# Redesigning a minibinder against signal peptidase I, one variant at a time

The target is signal peptidase I from Enterococcus sp. 9E7_DIV0242.

Target sequence: MTAGLVYLISLFTFTIQQMEGYMMAPTVADGEILFVNKRRAIRRFDLVLIKDEGDSSLSVRRVIGLPTERLFYKNDELFVNDIYQVERFLEKKLYESHQMGMILTPDFTLSQVIGETVIPKEEYFVMGDNRTYAQDSRDYGTVKKTQIIGVIKMRLFPFHKLSGL

Starting design, a 73-residue minibinder: MSEEEKKIYEILKKFLDLLIESQEKFLEYLANGGDPDDTEEYSKKYLKEIDKEEDKLEKAMLEAQEAAEEAEQ

Co-folded model of the target and the binder:
Amino acid sequence: MTAGLVYLISLFTFTIQQMEGYMMAPTVADGEILFVNKRRAIRRFDLVLIKDEGDSSLSVRRVIGLPTERLFYKNDELFVNDIYQVERFLEKKLYESHQMGMILTPDFTLSQVIGETVIPKEEYFVMGDNRTYAQDSRDYGTVKKTQIIGVIKMRLFPFHKLSGL
Amino acid sequence: MSEEEKKIYEILKKFLDLLIESQEKFLEYLANGGDPDDTEEYSKKYLKEIDKEEDKLEKAMLEAQEAAEEAEQ
């Protein structure tokens, strides 16, 4: 196999992206290096790299709802097809918010935020982990599978902070 | 390098080895007539064990990064 063919296949299988912004804090910090697998099936709670259709800007969000699912939040609990889902990635933040008598994720139903009773085929409902700050599917609706570049498989804090060069 | 930095490097090295293995699996998938756009078929048939190992390495990396930050204090 030629080096050129190996290189082309690499472009199809993964990419490397630096995180910009705070919408996934604290899970992914600004400046962290992300390894993105472009050929992995998208699962619930995966972190995904999304390309905006309008300006081609890139963002990172977490998949909360899969195609054809119903979902709602009530009292900081996620229900998908009426089954409670544990959001382990928020456990610390949920505990802290509840200790202060606050809700981290305000109540909503799918129909209230996107006008549909189920997530359309080939579309995903995504949210930022920084629930009170993030703009996500609660604001702009579902994202198409064609907008998802890939699934994030590894997060590394900014490499320049490591000593031992 | 510090011991914490050495651990992070070893985890990253294992992750890069899994990326190489994943690329070899993708080549195998294509060689067997697989559709490059059918990520469900590819993931289901070729990536199950790789995905499990990557999840373990991601968890280990987060723990190692936390330990490295604590050592800097």

Everything below is computed: the structures are models, and changes in binding were judged by how a structure prediction model scored the interface, with nothing measured in a lab.

## 1. Ser22, Leu27 and Glu40

Computed alanine in place of Ser22, asparagine in place of Leu27 and arginine in place of Glu40 vs. the working design: predicted negative for binding. The working design stays as it was.

Ser22 and Leu27 sit on the binder's first helix, Glu40 on its second. In the starting model, Ser22 only grazes the target's Asn37, Leu27 rests against the target's Met1 and Ile9, and Glu40 forms a salt bridge with the target's Arg43. The variant's own pose is too uncertain to show what the new side chains do. Arginine at 40 would bring a positive charge towards Arg43, which probably hurts, but the three substitutions came together and their effects can't be separated.

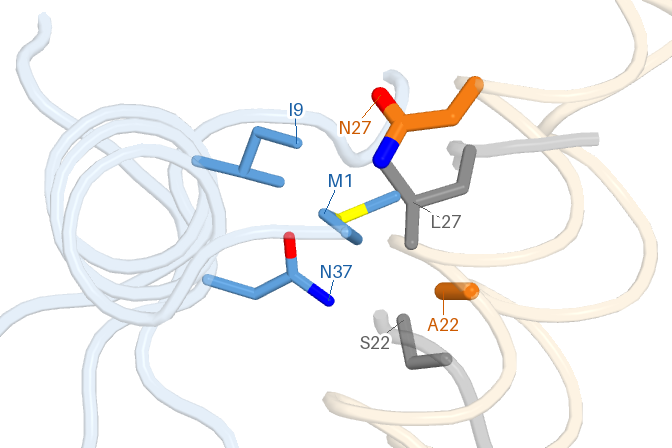
Asparagine in place of Leu27 and alanine in place of Ser22, laid onto the earlier design's pose near the target's Met1, Ile9 and Asn37; old side chains are gray, new ones orange and target residues blue. Dashes in these pictures mark polar contacts in a single prediction; the text follows the consensus of the predictions, so the two can differ.

## 2. Met1, Glu5 and Glu54

Glycine in place of Met1, aspartate in place of Glu5 and alanine in place of Glu54 on the binder: predicted binding down vs. the working design. None of the three is kept.

Met1, at the binder's flexible start, has no lasting contact with the target. Glu5, early in the first helix, lies against the target's Leu162. Glu54, midway along the second helix, lies against the target's Lys153. No new contacts can be read with confidence from the variant's model. Alanine carries no charge to offer Lys153, which may be part of the loss, though this trial can't say how much each substitution contributes.

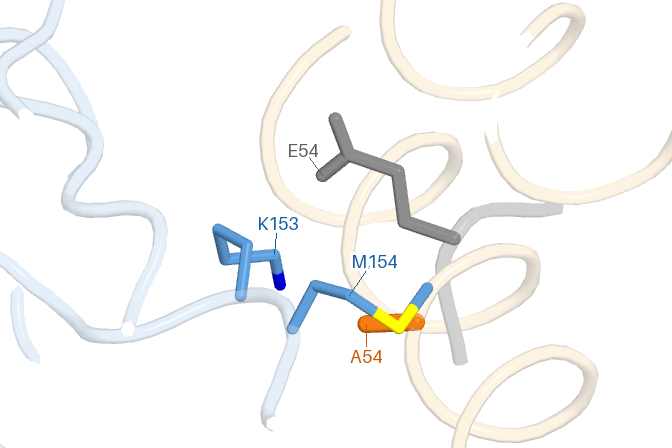
Alanine in place of Glu54, laid onto the earlier design's pose beside the target's Lys153 and Met154.

## 3. Glu5, Leu16 and Gln23

The form of the binder with tryptophan in place of Glu5, alanine in place of Leu16 and methionine in place of Gln23 is predicted to grip the target less tightly. The working design is unchanged.

All three positions are on the first helix. Glu5 touches the target's Leu162, Leu16 makes slight contact with the target's Phe35, and Gln23 rests on the target's Ile9. The model doesn't place the variant reliably, so the new contacts are unknown. Alanine is smaller than leucine and offers less nonpolar surface near Phe35, a possible cost. Methionine at 23 would seem at home beside Ile9, but its own effect is hidden by the other two substitutions.

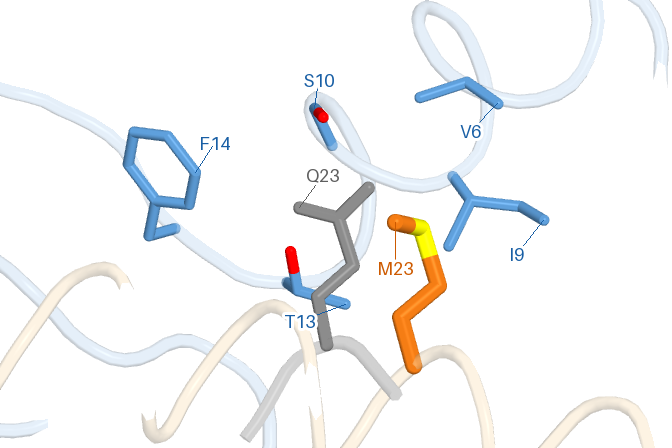
Methionine in place of Gln23, laid onto the earlier design's pose among the target's Val6, Ile9, Ser10, Thr13 and Phe14.

## 4. Thr39

In silico, leucine in place of Thr39 should lower affinity for the target. Threonine stays in the working design.

Thr39 is at the beginning of the second helix, where it sits against the target's Arg39. Leucine is larger and gives up threonine's hydroxyl group. Because this is a single substitution, the predicted loss belongs to it alone. The reason is less clear: the variant has no dependable pose, and the old contact doesn't show why leucine should do worse here.

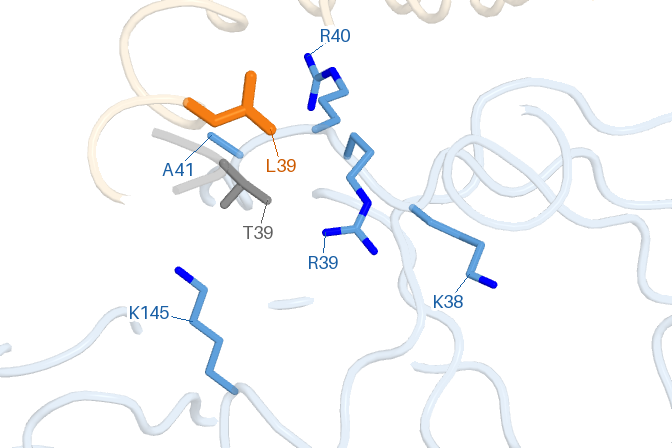
Leucine in place of Thr39, laid onto the earlier design's pose near the target's Lys38, Arg39, Arg40, Ala41 and Lys145.

## 5. Glu54

Computed phenylalanine in place of Glu54 vs. the working design: predicted negative for binding. Glutamate remains.

This is the second-helix residue that lies against the target's Lys153, now tested by itself. Phenylalanine is bulky, aromatic and uncharged. Where it would settle is not clear from the model, but the likeliest cost is the loss of a negative charge facing a positively charged lysine. That fits the earlier variant with alanine here, which also lost, although in company with other substitutions.

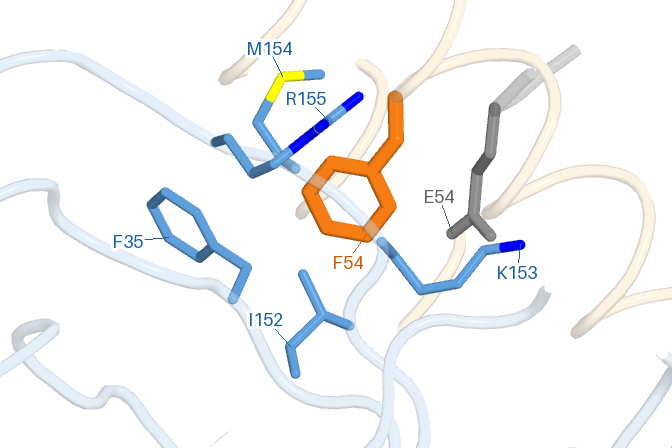
Phenylalanine in place of Glu54, laid onto the earlier design's pose near the target's Phe35, Ile152, Lys153, Met154 and Arg155.

## 6. Lys52

Glutamate in place of Lys52 on the binder: predicted binding down vs. the working design. Lysine is retained.

Lys52 is on the second helix, next in sequence to Asp51, which pairs with the target's Arg40. Lys52 itself has no consistent partner on the target. The substitution reverses its charge from positive to negative, and the variant's pose is too uncertain to reveal any new contact. The interface therefore offers no explanation for this result. It is a reminder that a residue without a visible partner can still matter to a prediction.

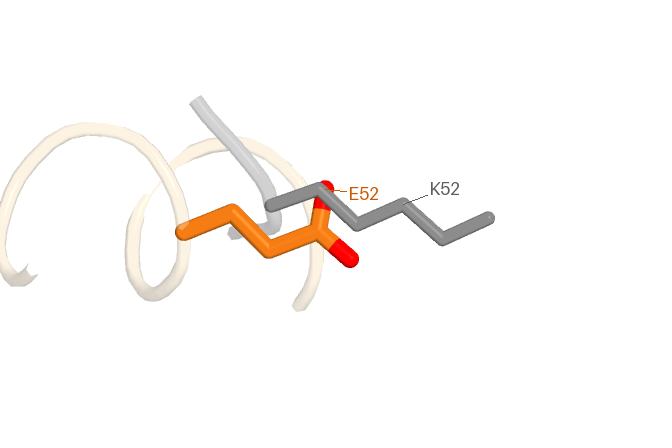
Glutamate in place of Lys52, laid onto the earlier design's pose, with no target residue close enough to be drawn.

## 7. Pro36

The form of the binder with isoleucine in place of Pro36 is predicted to grip the target less tightly. Proline stays.

Pro36 belongs to the loop joining the two helices. Its contribution in the working design comes from its backbone, which hydrogen-bonds to the target's Arg39. Isoleucine changes the side chain but still has a backbone that could, in principle, make the same bond. With no trustworthy pose for the variant, it is unknown whether that bond survives, and the contacts alone don't account for the loss.

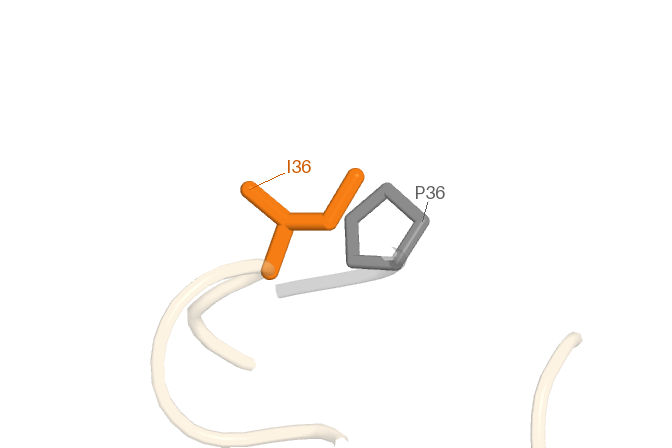
Isoleucine in place of Pro36, laid onto the earlier design's pose, with no target residue close enough to be drawn.

## 8. Ile20

In silico, valine in place of Ile20 should raise affinity for the target. The variant becomes the new working design, and Val20 is carried forward.

Position 20 is on the first helix and has no steady contact with the target either before or after the substitution. Valine is slightly smaller than isoleucine and just as nonpolar, so this is a gentle change. The one listed difference at the interface is a loss: the neighboring Leu19 no longer rests on the target's Phe35. The contacts don't explain the predicted gain.

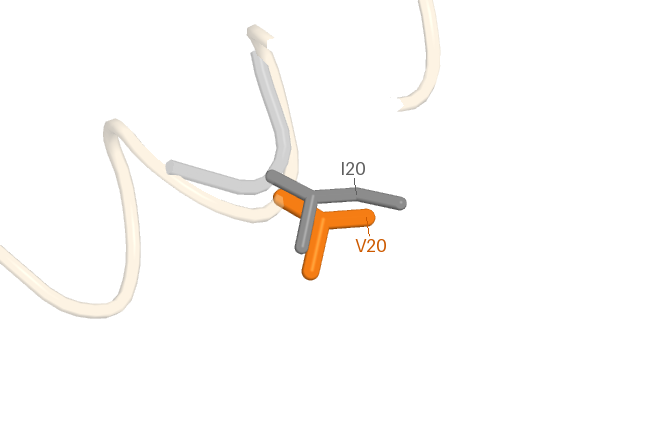
Valine in place of Ile20, with no target residue close enough to be drawn.

## 9. Glu5, Tyr42 and Asp51

Computed lysine in place of Glu5, aspartate in place of Tyr42 and tyrosine in place of Asp51 vs. the working design: predicted strongly negative for binding. The Val20 design remains the one to beat.

In that design, the side chain of Glu5 hydrogen-bonds to the backbone of the target's Ser163. Tyr42, on the second helix, lies against the target's Arg39, and Asp51 forms a salt bridge with the target's Arg40. The variant's new contacts can't be read with confidence. Tyrosine has no negative charge with which to pair with Arg40, a plausible source of some of the damage. The trial doesn't divide the blame among the three.

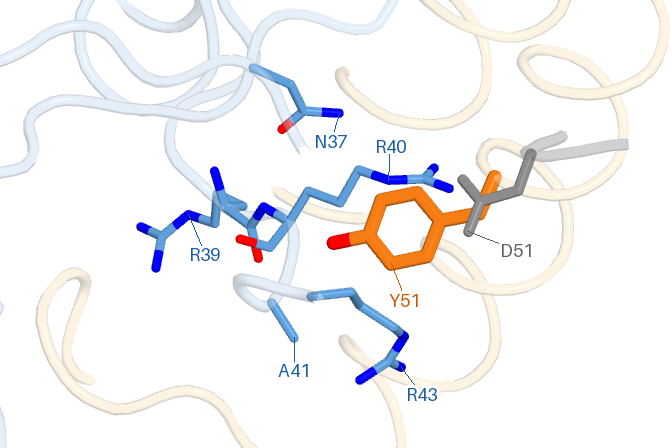
Tyrosine in place of Asp51, near the target's Asn37, Arg39, Arg40, Ala41 and Arg43.

## 10. Asp51, Glu54 and Glu72

Methionine in place of Asp51, aspartate in place of Glu54 and glutamine in place of Glu72 on the binder: predicted binding far down vs. the working design. All three are dropped.

These residues line the second helix. Asp51 and Glu54 both form salt bridges with the target's Arg40, and Glu54 also lies along Lys153. Glu72, near the binder's end, makes only passing contact with the target's Lys161. Methionine and glutamine each remove a negative charge from a region facing positive target residues, which probably weakens the attraction. Aspartate at 54 keeps the charge on a shorter side chain, and its separate effect is unknown, as the variant has no clear pose.

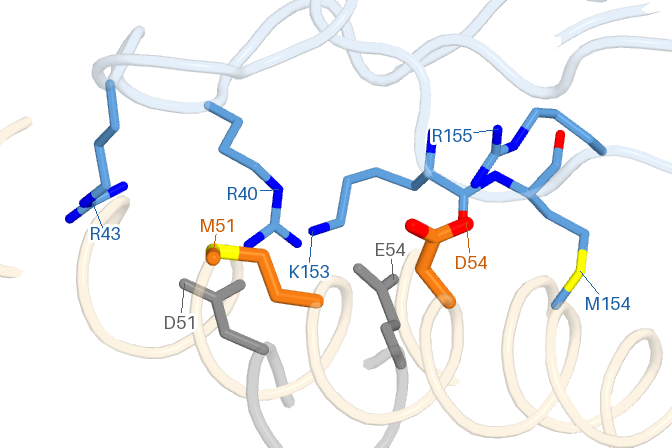
Aspartate in place of Glu54 and methionine in place of Asp51, laid onto the earlier design's pose near the target's Arg40, Arg43, Lys153, Met154 and Arg155.

## 11. Phe26, Tyr42 and Gln65

The form of the binder with tryptophan in place of Phe26, arginine in place of Tyr42 and valine in place of Gln65 is predicted to grip the target much less tightly. The working design holds.

Phe26, on the first helix, touches the target's Thr13 and Arg39, and Tyr42 touches Arg39 from the second helix. Gln65, further along that helix, does two jobs: its side chain hydrogen-bonds to the backbone of the target's Arg155 and Phe157, and it also lies against Leu156 and Phe157. Valine is nonpolar and can't replace those hydrogen bonds, a likely contributor. The model leaves the variant's actual contacts unresolved, and the substitutions aren't separated.

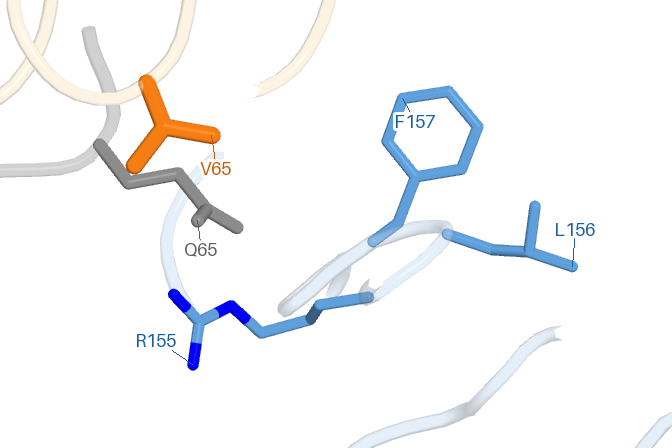
Valine in place of Gln65, near the target's Arg155, Leu156 and Phe157.

## 12. Thr39 again

In silico, leucine in place of Thr39 should greatly lower affinity for the target. Threonine stays once more.

The same substitution was tried on the starting design; here it is made alongside Val20. Thr39 now lies against two target residues, Arg39 and Arg40. The predicted loss is larger this time, but the variant again lacks a reliable pose. Leucine could still lie along the nonpolar parts of an arginine, so the contacts give no clear reason for the drop.

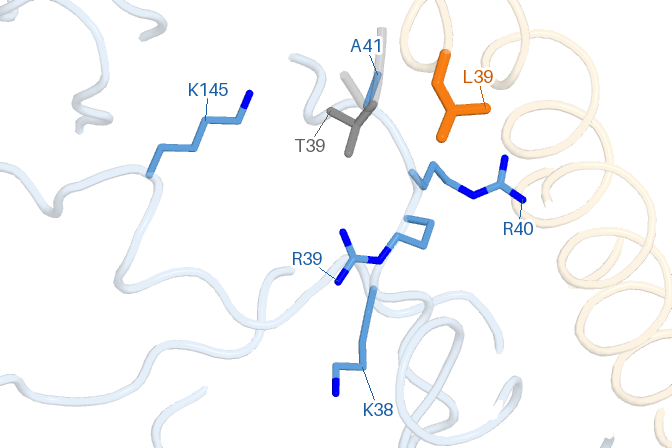
Leucine in place of Thr39 in the Val20 design, laid onto the earlier design's pose near the target's Lys38, Arg39, Arg40, Ala41 and Lys145.

## 13. Gln23

Computed aspartate in place of Gln23 vs. the working design: predicted strongly negative for binding. Glutamine is kept.

Gln23 is on the first helix, lightly touching a mixed patch of the target: nonpolar Val6, Ile9 and Phe14, and polar Ser10 and Thr13. Aspartate is shorter and brings a negative charge. That could suit the polar pair and sit poorly beside the nonpolar residues. With no confident view of the variant's interface, the contacts don't settle why the prediction falls.

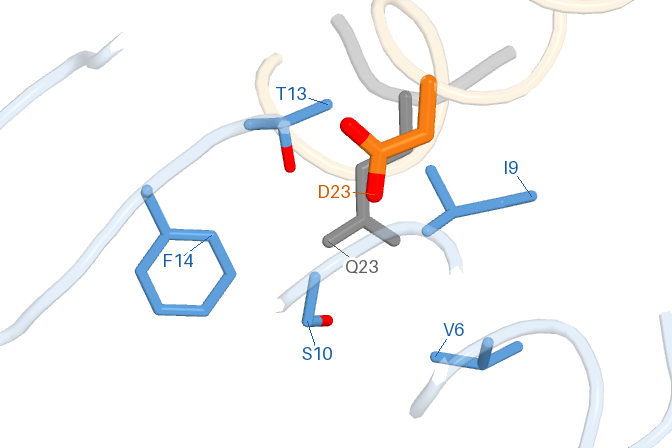
Aspartate in place of Gln23, laid onto the earlier design's pose among the target's Val6, Ile9, Ser10, Thr13 and Phe14.

## 14. Gln23, Thr39 and Ala60

Aspartate in place of Gln23, leucine in place of Thr39 and glutamate in place of Ala60 on the binder: predicted binding far up vs. the working design. All three join Val20 in the new working design.

Asp23 now hydrogen-bonds to the target's Ser10 and Thr13, a natural match between polar groups that may help. Leu39 keeps its contact with Arg39 and Arg40 and adds Ala41. Glu60, on the second helix, has no steady contact, just like the alanine before it.

Elsewhere, Phe15 gains contact with the target's Phe14, Ser22 hydrogen-bonds to Arg40, and Glu24 reaches Val6. There are losses too: Asp37's salt bridge with Arg39, Tyr42's contact with Arg39, and the hydrogen bond from Ser43's side chain to the backbone of Ala41.

Asp23 and Leu39 each lost when tried alone on this same background, so the predicted gain belongs to the combination. Glu60 was not isolated, and its share is unknown.

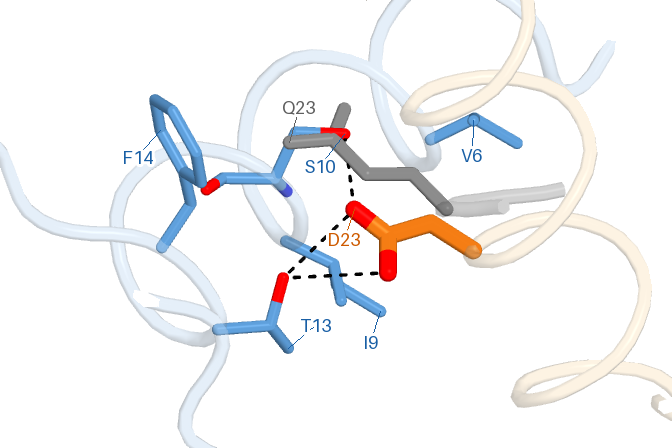
Aspartate in place of Gln23, among the target's Val6, Ile9, Ser10, Thr13 and Phe14.

## 15. Leu39, Asp51 and Glu69

The form of the binder with tryptophan in place of Leu39, glutamine in place of Asp51 and aspartate in place of Glu69 is predicted to grip the target much less tightly. Nothing here is carried forward.

Leu39 lies against the target's Arg39, Arg40 and Ala41. Asp51 and Glu69 form salt bridges with Arg40 and Lys161 of the target. Glutamine is close to aspartate in polarity but has no charge, so it can't maintain the salt bridge with Arg40, which may explain part of the drop. Tryptophan is much larger than leucine, and aspartate is shorter than glutamate; neither effect can be judged separately or seen in a dependable pose.

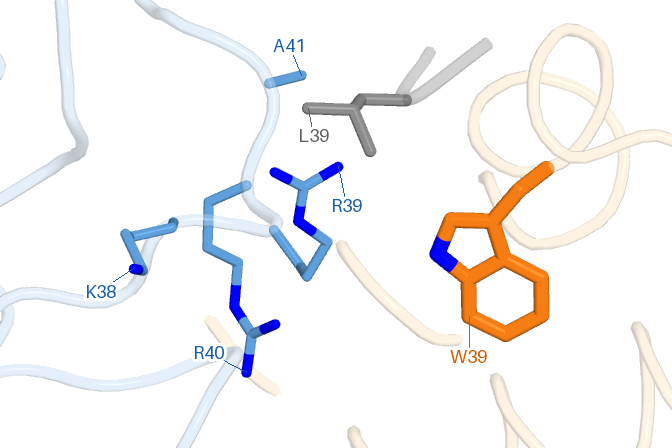
Tryptophan in place of Leu39, laid onto the earlier design's pose near the target's Lys38, Arg39, Arg40 and Ala41.

## 16. Glu5, Ser43 and Ala68

In silico, proline in place of Glu5, threonine in place of Ser43 and leucine in place of Ala68 should lower affinity for the target. The working design stands.

This variant has readable contacts, and several are new. Pro5 touches the target's Leu165. Thr43's side chain hydrogen-bonds to the backbone of Ala41, and Leu68 lies against Phe157 and Leu165. In exchange, Glu5's hydrogen bond to the backbone of Ser163 disappears, Phe15 loses Phe14, and Leu39 loses Ala41. Proline's nonpolar side chain can't replace the lost hydrogen bond, a likely part of the cost. More contacts at positions 43 and 68 don't rescue the whole.

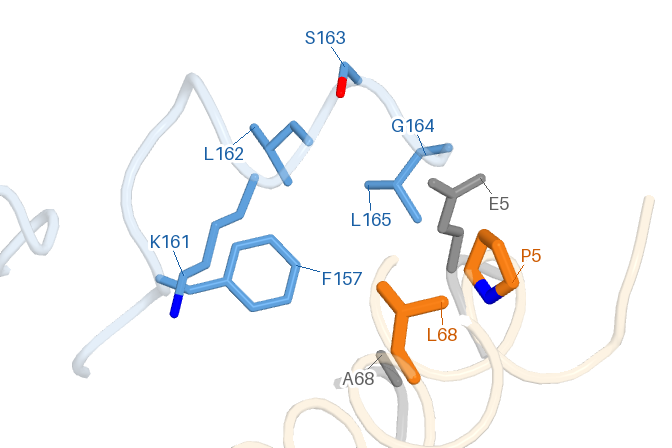
Proline in place of Glu5 and leucine in place of Ala68, near the target's Phe157, Lys161, Leu162, Ser163, Gly164 and Leu165.

## 17. Glu5

Computed leucine in place of Glu5 vs. the working design: predicted strongly negative for binding. Glutamate stays.

Here position 5 is tested alone. Leu5 moves onto the target's Leu165, a sensible nonpolar pairing, but it can't make the side-chain hydrogen bond that Glu5 gives to the backbone of Ser163. That missing polar contact is the likeliest reason for the loss. Further along the first helix, Phe15 loses Phe14 and Glu24 loses Val6. Ser43's regained hydrogen bond to the backbone of Ala41 doesn't make up the difference.

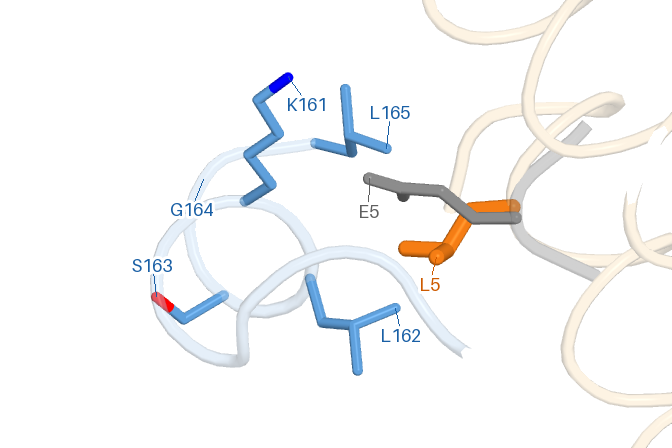
Leucine in place of Glu5, near the target's Lys161, Leu162, Ser163, Gly164 and Leu165.

## 18. Ile8

Alanine in place of Ile8 on the binder: predicted binding far down vs. the working design. Isoleucine is kept.

Ile8, on the first helix, rests on the target's Phe157. Alanine touches Phe159 instead. It is much smaller, so it probably covers less of this aromatic, nonpolar patch. Other contacts shift as well: Phe26 gains Ile9, while Phe15 loses Phe14, Glu40 loses Ala41, and Gln65 loses Leu156.

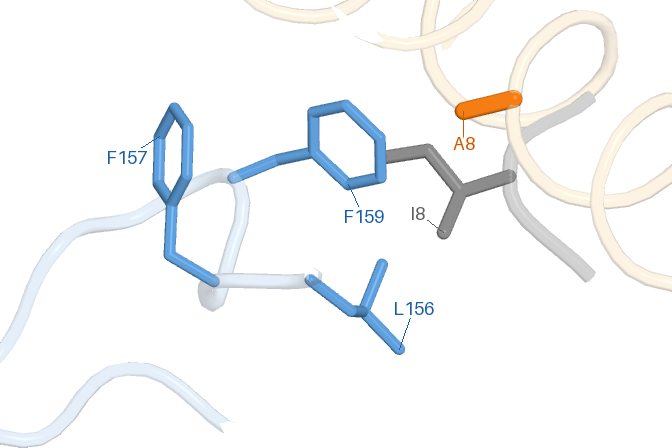
Alanine in place of Ile8, near the target's Leu156, Phe157 and Phe159.

## The best design

The best predicted design is the variant from trial 14. It differs from the start by valine in place of Ile20, aspartate in place of Gln23, leucine in place of Thr39 and glutamate in place of Ala60, and its predicted binding is far better than the starting design's.

Final design: MSEEEKKIYEILKKFLDLLVESDEKFLEYLANGGDPDDLEEYSKKYLKEIDKEEDKLEKEMLEAQEAAEEAEQ

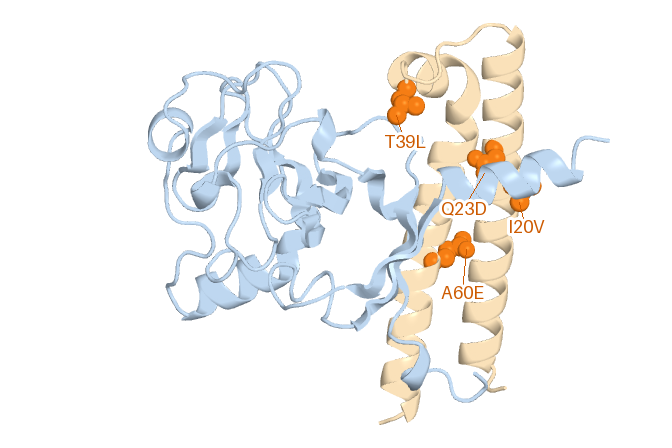
The whole final complex, with the target in pale blue, the binder in pale orange and the side chains that differ from the start as orange spheres.

## What this target wants from a binder

The predictions favor a first helix with a nonpolar face. Ile8 meets Phe157, Leu12 meets Phe35, Phe15 spans Phe14, Phe35 and Met154, and Leu27 covers Val6 and Ile9. Of these, only Ile8 was tested alone, and shrinking it to alanine was costly. Leu12 and Phe15 were never changed, so their importance is inferred from their contacts.

The second helix appears to need negative charge. Asp51, Glu54, Glu58 and Glu69 face Arg40, Lys153, Arg155 and Lys161. Uncharged phenylalanine at 54 lost by itself. Every replacement at 51 also lost, but always alongside other substitutions.

Polar side chains matter where they reach the target's backbone. Keep glutamate at 5: all five replacements lost, though only leucine was tested alone. Gln65 plays a similar role, with weaker evidence.

Positions 23 and 39 are best designed together. Aspartate and leucine there failed singly but succeeded alongside Glu60, whose own role remains open.

Avoid removing acids that face the target's basic residues, trading Glu5 for a nonpolar side chain, or trimming Ile8. Be cautious, too, with residues that lack a clear contact: the changes at Ile20 and Lys52 both shifted the prediction for reasons the interface doesn't reveal.